# Sequence changes in a nanobody against a bacterial gamma-glutamylcyclotransferase

## Target and binding site

The target was a bacterial gamma-glutamylcyclotransferase, or possibly a single domain of one. The binder was a nanobody of 116 residues, and both chains are numbered sequentially from their first residue. No binding was measured for this document: every structure and every effect described here was computed.

Target sequence: MDPWFNKKFCDRCGKSLADGFSMSRFNTQALCHDCLEEERQHPDYQKAVDAELAALRSGNRNFEGIGWPGKNGRVK

Starting binder sequence: QVQLVESGGGLVQPGGRLRLSCAASGFTFDFKYFQWYRQSPGTERELVAAIFIDDGRTDYGDSVKGRFTISRDNAKTTVYLEMNSLKPEDTATYYCSALDDLYWYWGRGTQVTVSS

Folding the sequences together gives this model.
Amino acid sequence: MDPWFNKKFCDRCGKSLADGFSMSRFNTQALCHDCLEEERQHPDYQKAVDAELAALRSGNRNFEGIGWPGKNGRVK
Amino acid sequence: QVQLVESGGGLVQPGGRLRLSCAASGFTFDFKYFQWYRQSPGTERELVAAIFIDDGRTDYGDSVKGRFTISRDNAKTTVYLEMNSLKPEDTATYYCSALDDLYWYWGRGTQVTVSS
């Protein structure tokens, strides 16, 4: 499985990633800008970010996030 | 969007040395965390080394401890991986990734091949 740069479509909404993308702060999805903006506006955004950084500081590189609520957010 | 650029890979004999570099292609000074990881075809990603920019704390994968060193420049814009006592098992594509307050960033990788 290619680690990152063969992602072509947003894992959440299906839009093209040609204009850029990053990884979800809530799970392991590759996300377009619009879906990343939706995450930033979510009330649990800071909780998700803090949990990810805490996992990194504890040596846990397999942390999958606190989970994204919603119809397409249950992707592992 | 900022992209990371890895350089310094190549072909080297067992026991050799390489130094990898990772630099941001855009302007930013607010990364919190950098890591090097590697992957060979058919294998899972493996952490090589990590550094937390605020306090300089480092972590290393078990297979590279004592042989590899992660470091940063004083401007905190470039991160290095010094690789000593290289073994054929170190053959992989090496990727740099970084995290700021908003996003993960990755480079496209640099190939390291250790072979006689």
């Amino acid at each position: 499985m290619d680690p990152w740069f063969n992602k072509k479509f947003c894992d959440r909404c299906g839009k093209s990633l040609a204009d850029g993308f990053s990884m979800s702060r809530f799970n392991t999805q590759a996300l377009c800008h619009d879906c990343l903006e939706e995450e930033r506006q979510h009330p649990d955004y800071q909780k998700a970010v803090d949990a990810e950084l805490a996992a990194l500081r504890s040596g846990n590189r397999n942390f999958e996030g606190i989970g994204w609520p919603g119809k397409n957010g249950r992707v592992k | 969007q900022v992209q990371l650029v890895e350089s310094g890979g190549g072909l080297v004999q067992p026991g050799g040395r390489l130094r990898l570099s990772c630099a941001a292609s855009g302007f930013t000074f607010d990364f919190k965390y950098f890591q090097w990881y590697r992957q060979s075809p058919g294998t899972e990603r493996e952490l090589v080394a990590a550094i937390f920019i605020d306090d300089g704390r480092t972590d290393y994968g078990d297979s590279v401890k004592g042989r590899f060193t992660i470091s940063r420049d004083n401007a905190k814009t470039t991160v290095y991986l010094e690789m000593n006592s290289l073994k054929p098992e170190d053959t992989a594509t090496y990727y740099c990734s970084a995290l700021d307050d908003l996003y993960w960033y990755w480079g496209r990788g640099t190939q390291v091949t250790v072979s006689s």

The site combined two kinds of surface. Helices supplied Leu36, Arg40, Tyr45, Glu52, Leu53, Leu56 and Arg57, a mixture of greasy and charged side chains. Loops supplied Asp2, Pro3, Trp4 and Phe5 near the start of the chain, then Ser22, Met23 and Arg25, and finally Gly59 and Arg61. The nanobody met this surface with its three binding loops (CDR1, CDR2 and CDR3) and with several framework residues. Each trial below altered the working design, meaning the best design found up to that point.

## CDR1, CDR2 and CDR3 against the target's helices

Trial 1 combined two changes, Tyr33 to Glu in CDR1 and Leu102 to Asp in CDR3. In this double variant, the bond with the target was predicted to be weaker than in the working design, which stayed as it was. Tyr33 had lain against the target's Leu56, and the backbone of Leu102 had hydrogen-bonded to the target's Arg25. Neither new side chain was placed dependably by the model. An acid facing Leu56 would probably be a poor match, but the two effects cannot be separated.

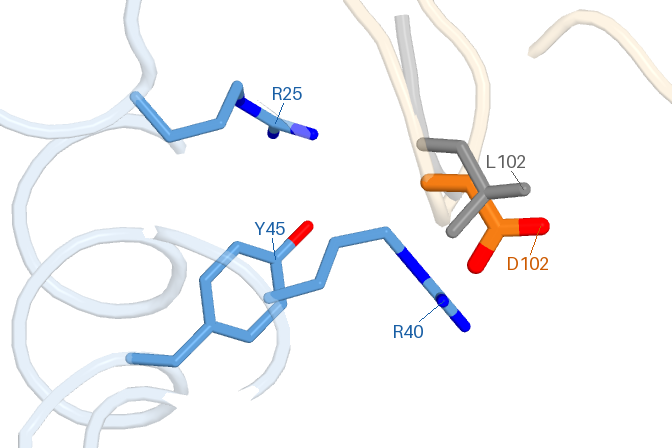
Leu102 to Asp, with the old side chain in gray, the new one in orange and the target's Arg25, Arg40 and Tyr45 in blue. Dashes in these pictures mark polar contacts in a single prediction; the text goes by what most predictions agree on, which may be fewer bonds.

Trial 2 combined Arg57 to Gln in CDR2 with Leu102 to Tyr in CDR3. In silico, the pair should raise affinity for the target, and both changes were carried forward. The binder's Arg57 had hydrogen-bonded to the backbone of the target's own Arg57, with two positive charges close together. Gln57 kept that bond, added one to the target's Arg57 side chain and probably eased the repulsion. Tyr102 lay against the target's Arg40 and Tyr45, though the backbone bond from position 102 to Arg25 was lost. In the framework, Arg45 exchanged its contact with the target's Trp4 for a salt bridge with Asp2. The gain belongs to the pair, since neither change was tried alone.

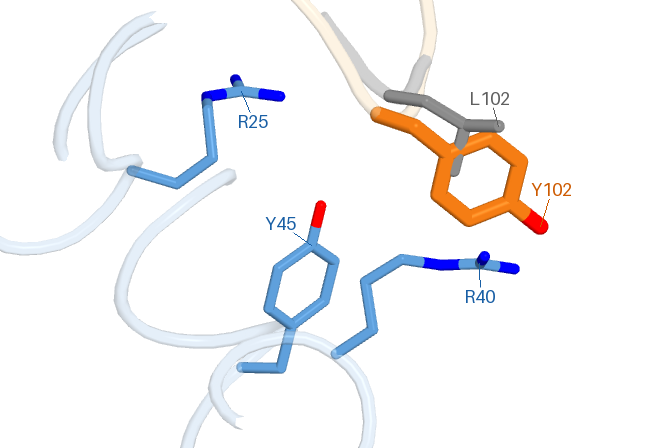
Leu102 to Tyr, drawn with the target's Arg25, Arg40 and Tyr45.

Trial 3 made one change, Phe52 to Arg in CDR2. Phe52 to Arg in the binder, when compared with the working design, was predicted to produce far looser binding, and it was not kept. Phe52 had covered the target's Leu56 and Arg57, whereas the arginine had no reliable position. The likely reason is the loss of a broad aromatic surface, in exchange for a positive charge near the target's Arg57.

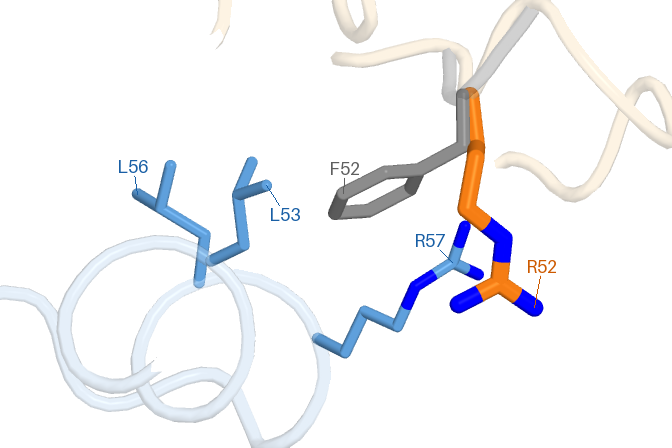
Phe52 to Arg, laid onto the earlier design's pose, with the target's Leu53, Leu56 and Arg57.

## CDR3 near Arg25, with CDR1 and CDR2

Trial 4 changed Asp100 to Ser in CDR3. Following this change, the binder–target complex showed about the same predicted binding, and the working design was retained. Asp100 had only grazed the target's Arg25, and Ser100 did likewise. A hydrogen bond between the framework's Tyr37 and the target's Asp2 disappeared, without a clear cost. With so little contact at position 100, the negative charge was probably contributing little.

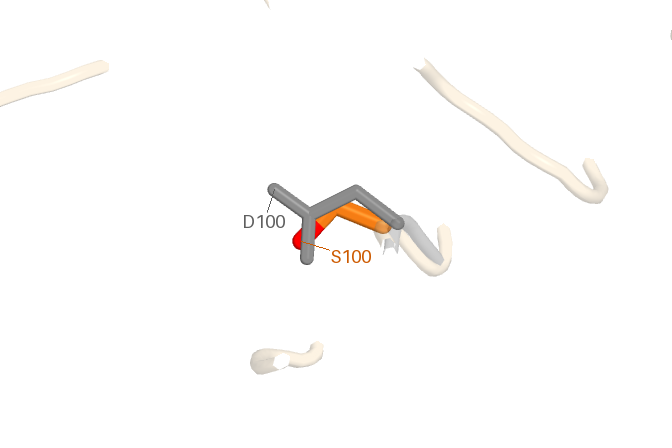
Asp100 to Ser, where no target residue is close enough to be drawn.

Trial 5 changed Tyr105 to Ala, also in CDR3. In the Tyr105 to Ala variant, the bond with the target was predicted to be far weaker than in the working design, so Tyr105 stayed. Neither residue held a lasting contact with the target, so the contacts do not explain the loss. One possibility is that the large tyrosine ring helped to hold CDR3 in shape and that alanine was too small to do so.

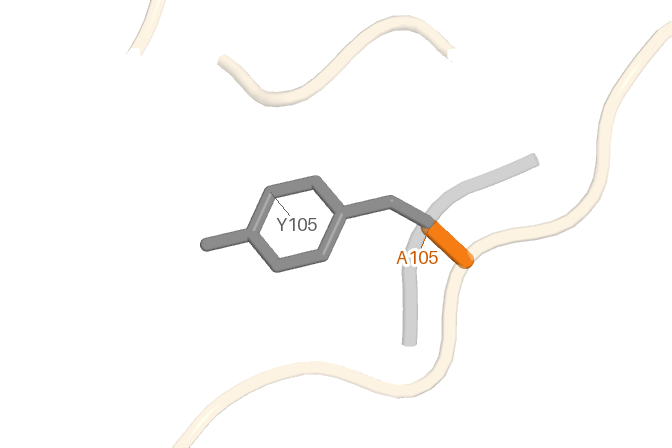
Tyr105 to Ala, where no target residue is close enough to be drawn.

Trial 6 paired Tyr33 to Asn in CDR1 with Asp100 to Asn in CDR3. In silico, the two changes together should lower affinity for the target by a large margin, and neither was adopted. Tyr33 had rested on the target's Leu56, and the model gave neither asparagine a dependable position. Losing an aromatic ring beside a leucine may account for part of the drop, but the trial did not isolate either change.

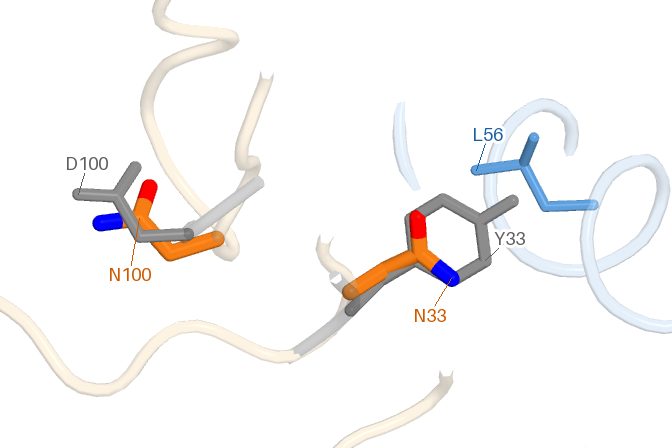
Tyr33 to Asn and Asp100 to Asn, with the target's Leu56.

Trial 7 paired Phe52 to Glu with Asp59 to Gln, both in CDR2. This pair in the binder, when compared with the working design, was predicted to produce far looser binding, and the working design did not change. Phe52 had covered the target's Leu56 and Arg57, while Asp59 had formed a salt bridge with the target's Arg61. Neither replacement was placed reliably. Glutamine carries no charge to pair with Arg61, and glutamate lacks the aromatic surface of phenylalanine. Either loss could matter, and their shares are unknown.

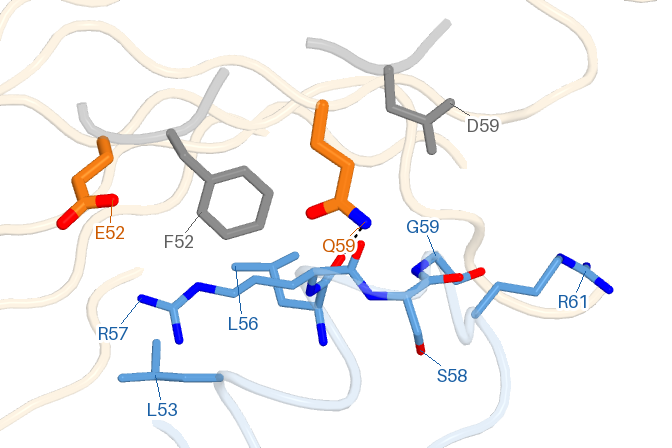
Phe52 to Glu and Asp59 to Gln, with the target's Leu53, Leu56, Arg57, Ser58, Gly59 and Arg61.

Trial 8 changed Asp100 to Ile in CDR3. Following this change, the binder–target complex showed impaired predicted binding, and Asp100 was kept. Ile100 made no lasting contact of its own. Nearby, the backbone bond from Asp101 to the target's Arg25 was lost, as was the contact between Trp104 and Glu52, although Leu99 gained one with Leu53. A bulky, greasy side chain with no greasy partner probably disturbed the loop.

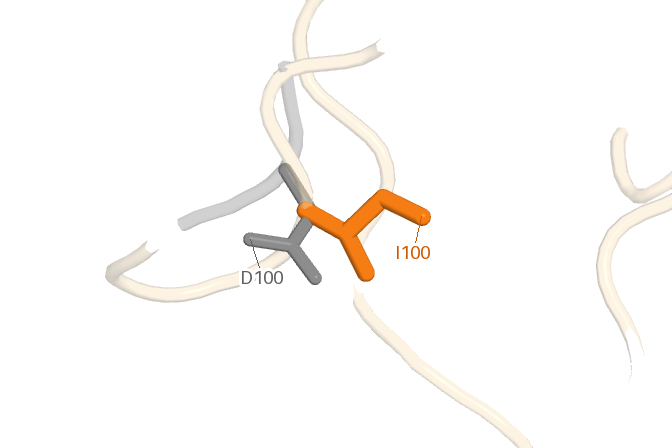
Asp100 to Ile, where no target residue is close enough to be drawn.

## CDR3 and the neighboring edge of CDR1

Trial 9 changed Leu99 to Gln in CDR3. In the Leu99 to Gln variant, the bond with the target was predicted to be far weaker than in the working design, and the change was dropped. Leu99 had lain against the target's Arg25, while Gln99 had no dependable position. A polar side chain was probably a poor substitute for a greasy one here.

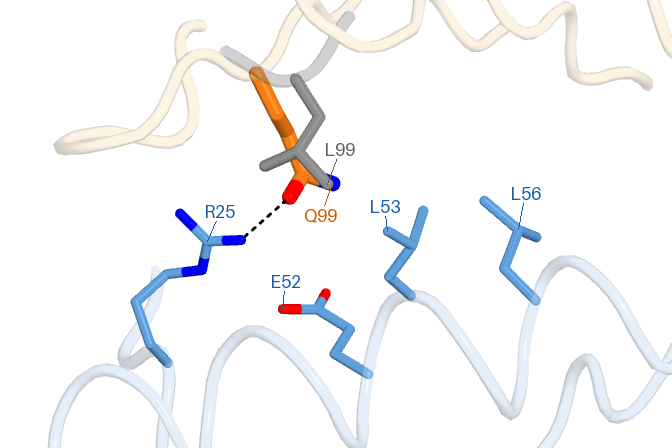
Leu99 to Gln, with the target's Arg25, Glu52, Leu53 and Leu56.

Trial 10 changed the same residue, Leu99 to Phe. In silico, this change should leave affinity for the target about the same, and leucine remained in the working design. Phe99 kept the contact with the target's Arg25 and reached Leu53 and Leu56 as well. Against that, the salt bridge between Arg45 and Asp2 was lost, as was the contact between Trp104 and Leu56. These gains and losses may have roughly cancelled.

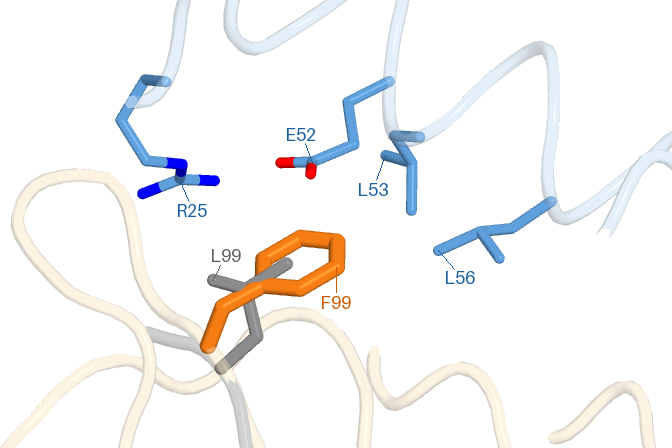
Leu99 to Phe, with the target's Arg25, Glu52, Leu53 and Leu56.

Trial 11 changed Tyr102 to Phe in CDR3. Tyr102 to Phe in the binder, when compared with the working design, was predicted to produce roughly equivalent binding, and tyrosine was retained. Phe102 still lay against the target's Arg40 and Tyr45, and its backbone gained a hydrogen bond to Arg25. The aromatic ring was probably doing most of the work, with the hydroxyl group adding little.

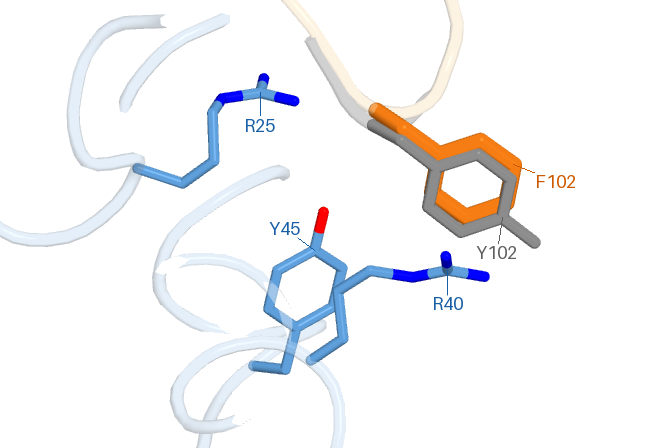
Tyr102 to Phe, with the target's Arg25, Arg40 and Tyr45.

Trial 12 changed Asp101 to Arg in CDR3. Following this change, the binder–target complex showed improved predicted binding, and Arg101 entered the working design. The hydrogen bond to the target's Arg25 came from the backbone at position 101 and survived the change. Elsewhere, Tyr37 and Arg45 lost their bonds with Asp2, and Tyr95 lost its contact with Phe5. The listed contacts therefore do not explain the improvement.

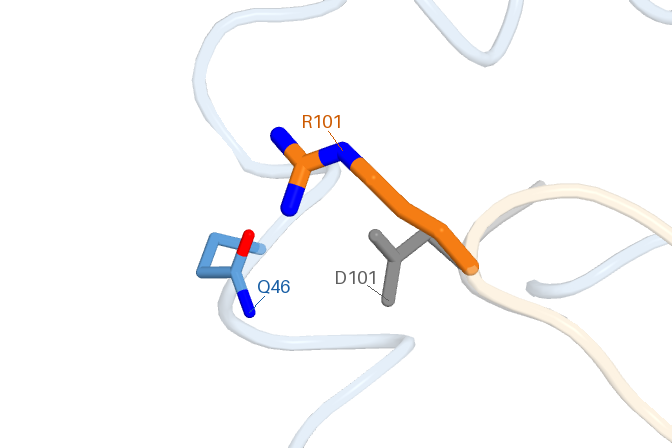
Asp101 to Arg, with the target's Gln46.

Trial 13 changed Lys32 to Ile in CDR1. In the Lys32 to Ile variant, the bond with the target was predicted to be stronger than in the working design, and Ile32 was carried forward. Both side chains only grazed the target's Leu53, but a greasy one probably suits a leucine better than a charged one. The salt bridge between the binder's Arg45 and the target's Asp2 also returned.

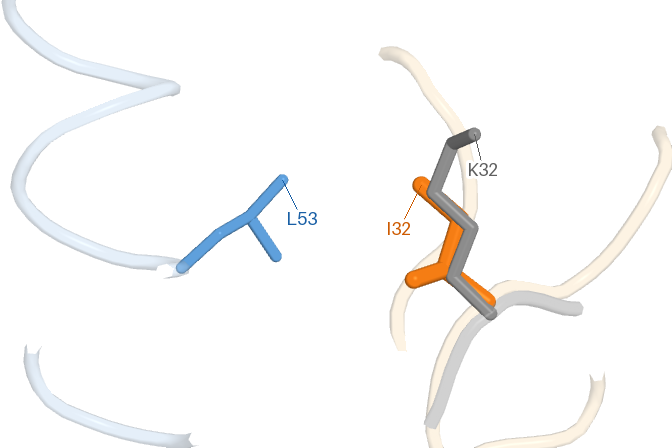
Lys32 to Ile, with the target's Leu53.

## The aromatic residues of CDR2 and CDR3

Trial 14 changed Trp104 to Asn in CDR3. In silico, this change should lower affinity for the target by a large margin, and tryptophan stayed. Trp104 had covered the target's Met23, Glu52 and Leu56, hydrogen-bonded to Glu52, and formed a backbone bond to Ser22. Asn104 bonded to Ser22 and to the backbone of Met23, but the broad contact was gone. Two hydrogen bonds probably could not replace so much buried aromatic surface.

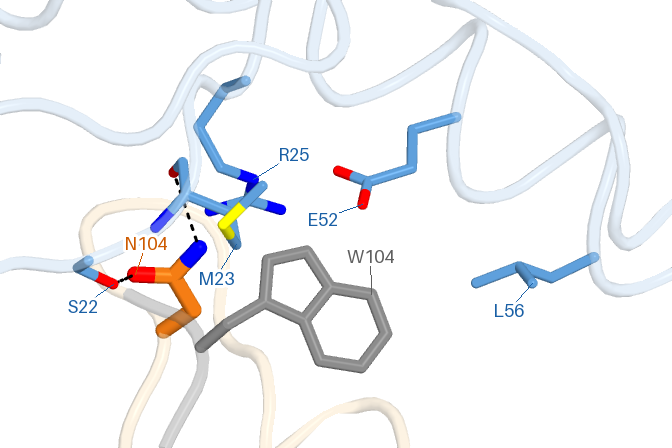
Trp104 to Asn, with the target's Ser22, Met23, Arg25, Glu52 and Leu56.

Trial 15 paired Phe52 to Leu in CDR2 with Tyr102 to Asn in CDR3. This pair in the binder, when compared with the working design, was predicted to produce far looser binding, and neither change was kept. Phe52 had covered Leu56 and Arg57 of the target. Tyr102 had lain against Arg40, with a backbone bond to Arg25. Neither new residue settled into a reliable position. Both changes removed an aromatic ring, which may be the common cause, but their shares cannot be told apart.

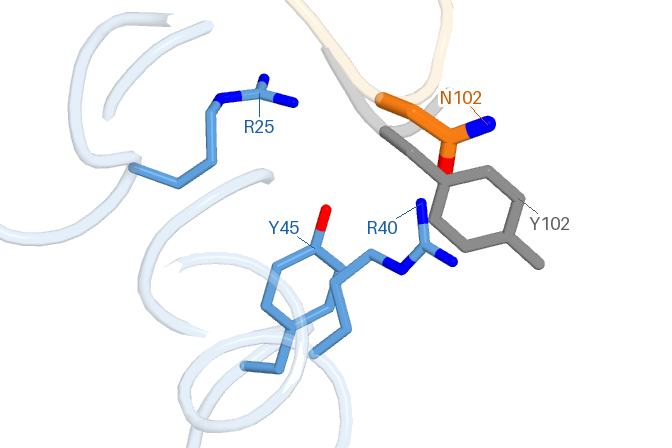
Tyr102 to Asn, with the target's Arg25, Arg40 and Tyr45.

Trial 16 changed Phe52 to Gln in CDR2. Following this change, the binder–target complex showed severely impaired predicted binding, and phenylalanine was retained. The contacts with the target's Leu56 and Arg57 gave way to a side chain without a dependable position. Glutamine is uncharged, so the loss of aromatic surface is the likelier reason.

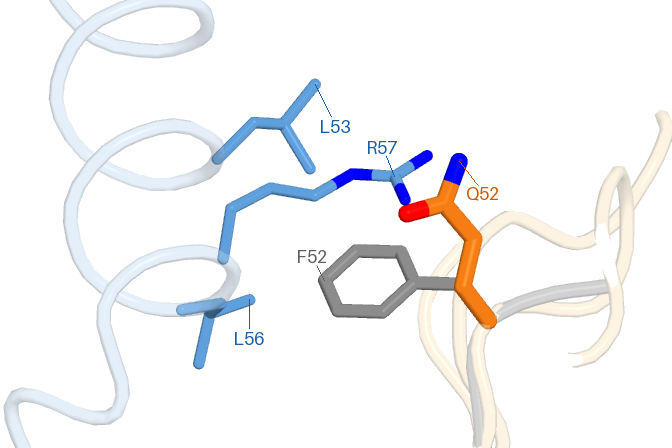
Phe52 to Gln, laid onto the earlier design's pose, with the target's Leu53, Leu56 and Arg57.

Trial 17 changed Phe52 to Trp. In the Phe52 to Trp variant, the bond with the target was predicted to be about as strong as in the working design, which was left unchanged. Trp52 kept the contacts with the target's Leu56 and Arg57 and added Leu53. A larger aromatic ring was evidently tolerated in the model, but the extra contact brought no clear gain.

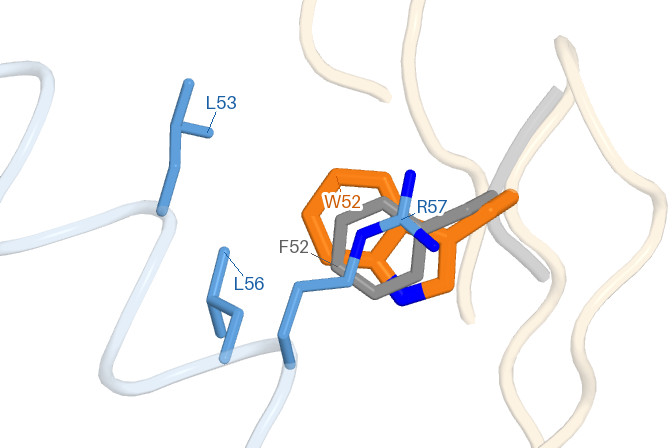
Phe52 to Trp, with the target's Leu53, Leu56 and Arg57.

Trial 18 changed Tyr103 to His in CDR3. In silico, this change should lower affinity for the target, and tyrosine stayed. Tyr103 had touched the target's Ser22 and Leu36, and His103 kept only Ser22. The smaller, more polar ring was probably a poorer partner for Leu36.

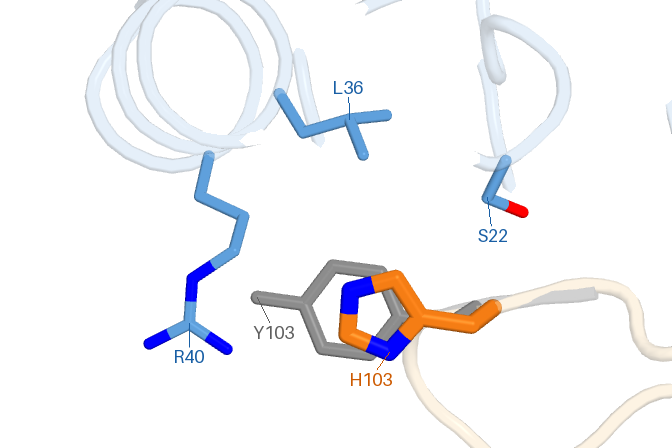
Tyr103 to His, with the target's Ser22, Leu36 and Arg40.

## The complete interface

The best design overall was the one reached in trial 13. It differed from the start by Lys32 to Ile, Arg57 to Gln, Asp101 to Arg and Leu102 to Tyr, and its predicted binding was far better than that of the starting design.

Final binder sequence: QVQLVESGGGLVQPGGRLRLSCAASGFTFDFIYFQWYRQSPGTERELVAAIFIDDGQTDYGDSVKGRFTISRDNAKTTVYLEMNSLKPEDTATYYCSALDRYYWYWGRGTQVTVSS

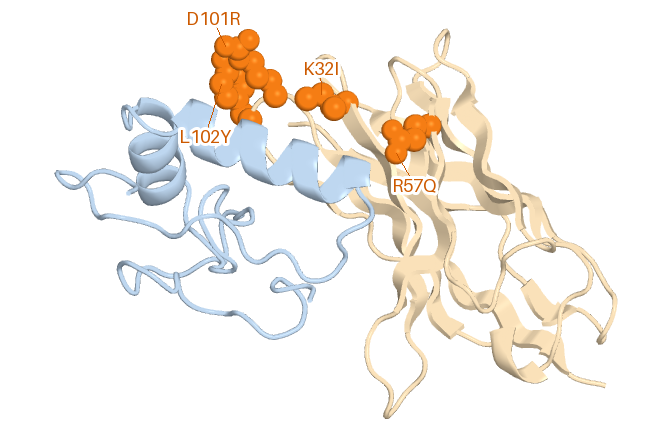
The whole final complex, with the target in pale blue, the binder in pale orange and the side chains that differ from the start as orange spheres.

## What this target wants from a binder

The predictions favor an aromatic core. Position 52 needs a large aromatic side chain over the target's Leu56 and Arg57: phenylalanine and tryptophan scored alike, while arginine and glutamine each failed badly alone. Trp104 should be kept for its broad contact with Met23, Glu52 and Leu56, and Tyr103 is favored over histidine beside Leu36. Tyr105 also appears essential, perhaps for the shape of the loop.

Around Arg25 and Arg40, position 99 favors a greasy side chain, either leucine or phenylalanine, over glutamine. Position 102 accepts tyrosine or phenylalanine; aspartate and asparagine appeared there only in losing pairs, so their own effects remain uncertain. Arginine is favored at 101, for reasons the contacts do not show. Position 100 tolerates serine but not isoleucine.

At the edge of CDR1, isoleucine is favored over lysine at position 32, near Leu53. Tyr33 is best left in place over Leu56, although its replacements were tested only alongside other changes.

The target's Arg57 and Arg61 invite acidic or neutral polar partners. In the final model, the binder's Asp54 and Asp55 paired with Arg57, Asp59 paired with Arg61, and Gln57 hydrogen-bonded to Arg57. The case for Gln57 and Asp59 is tentative, because both positions were changed only in pairs. In the framework, Arg45 can pair with the target's Asp2, but that bond came and went without tracking the predicted affinity. The main things to avoid are polar replacements for the aromatic residues at 52 and 104, and a bulky greasy residue at position 100.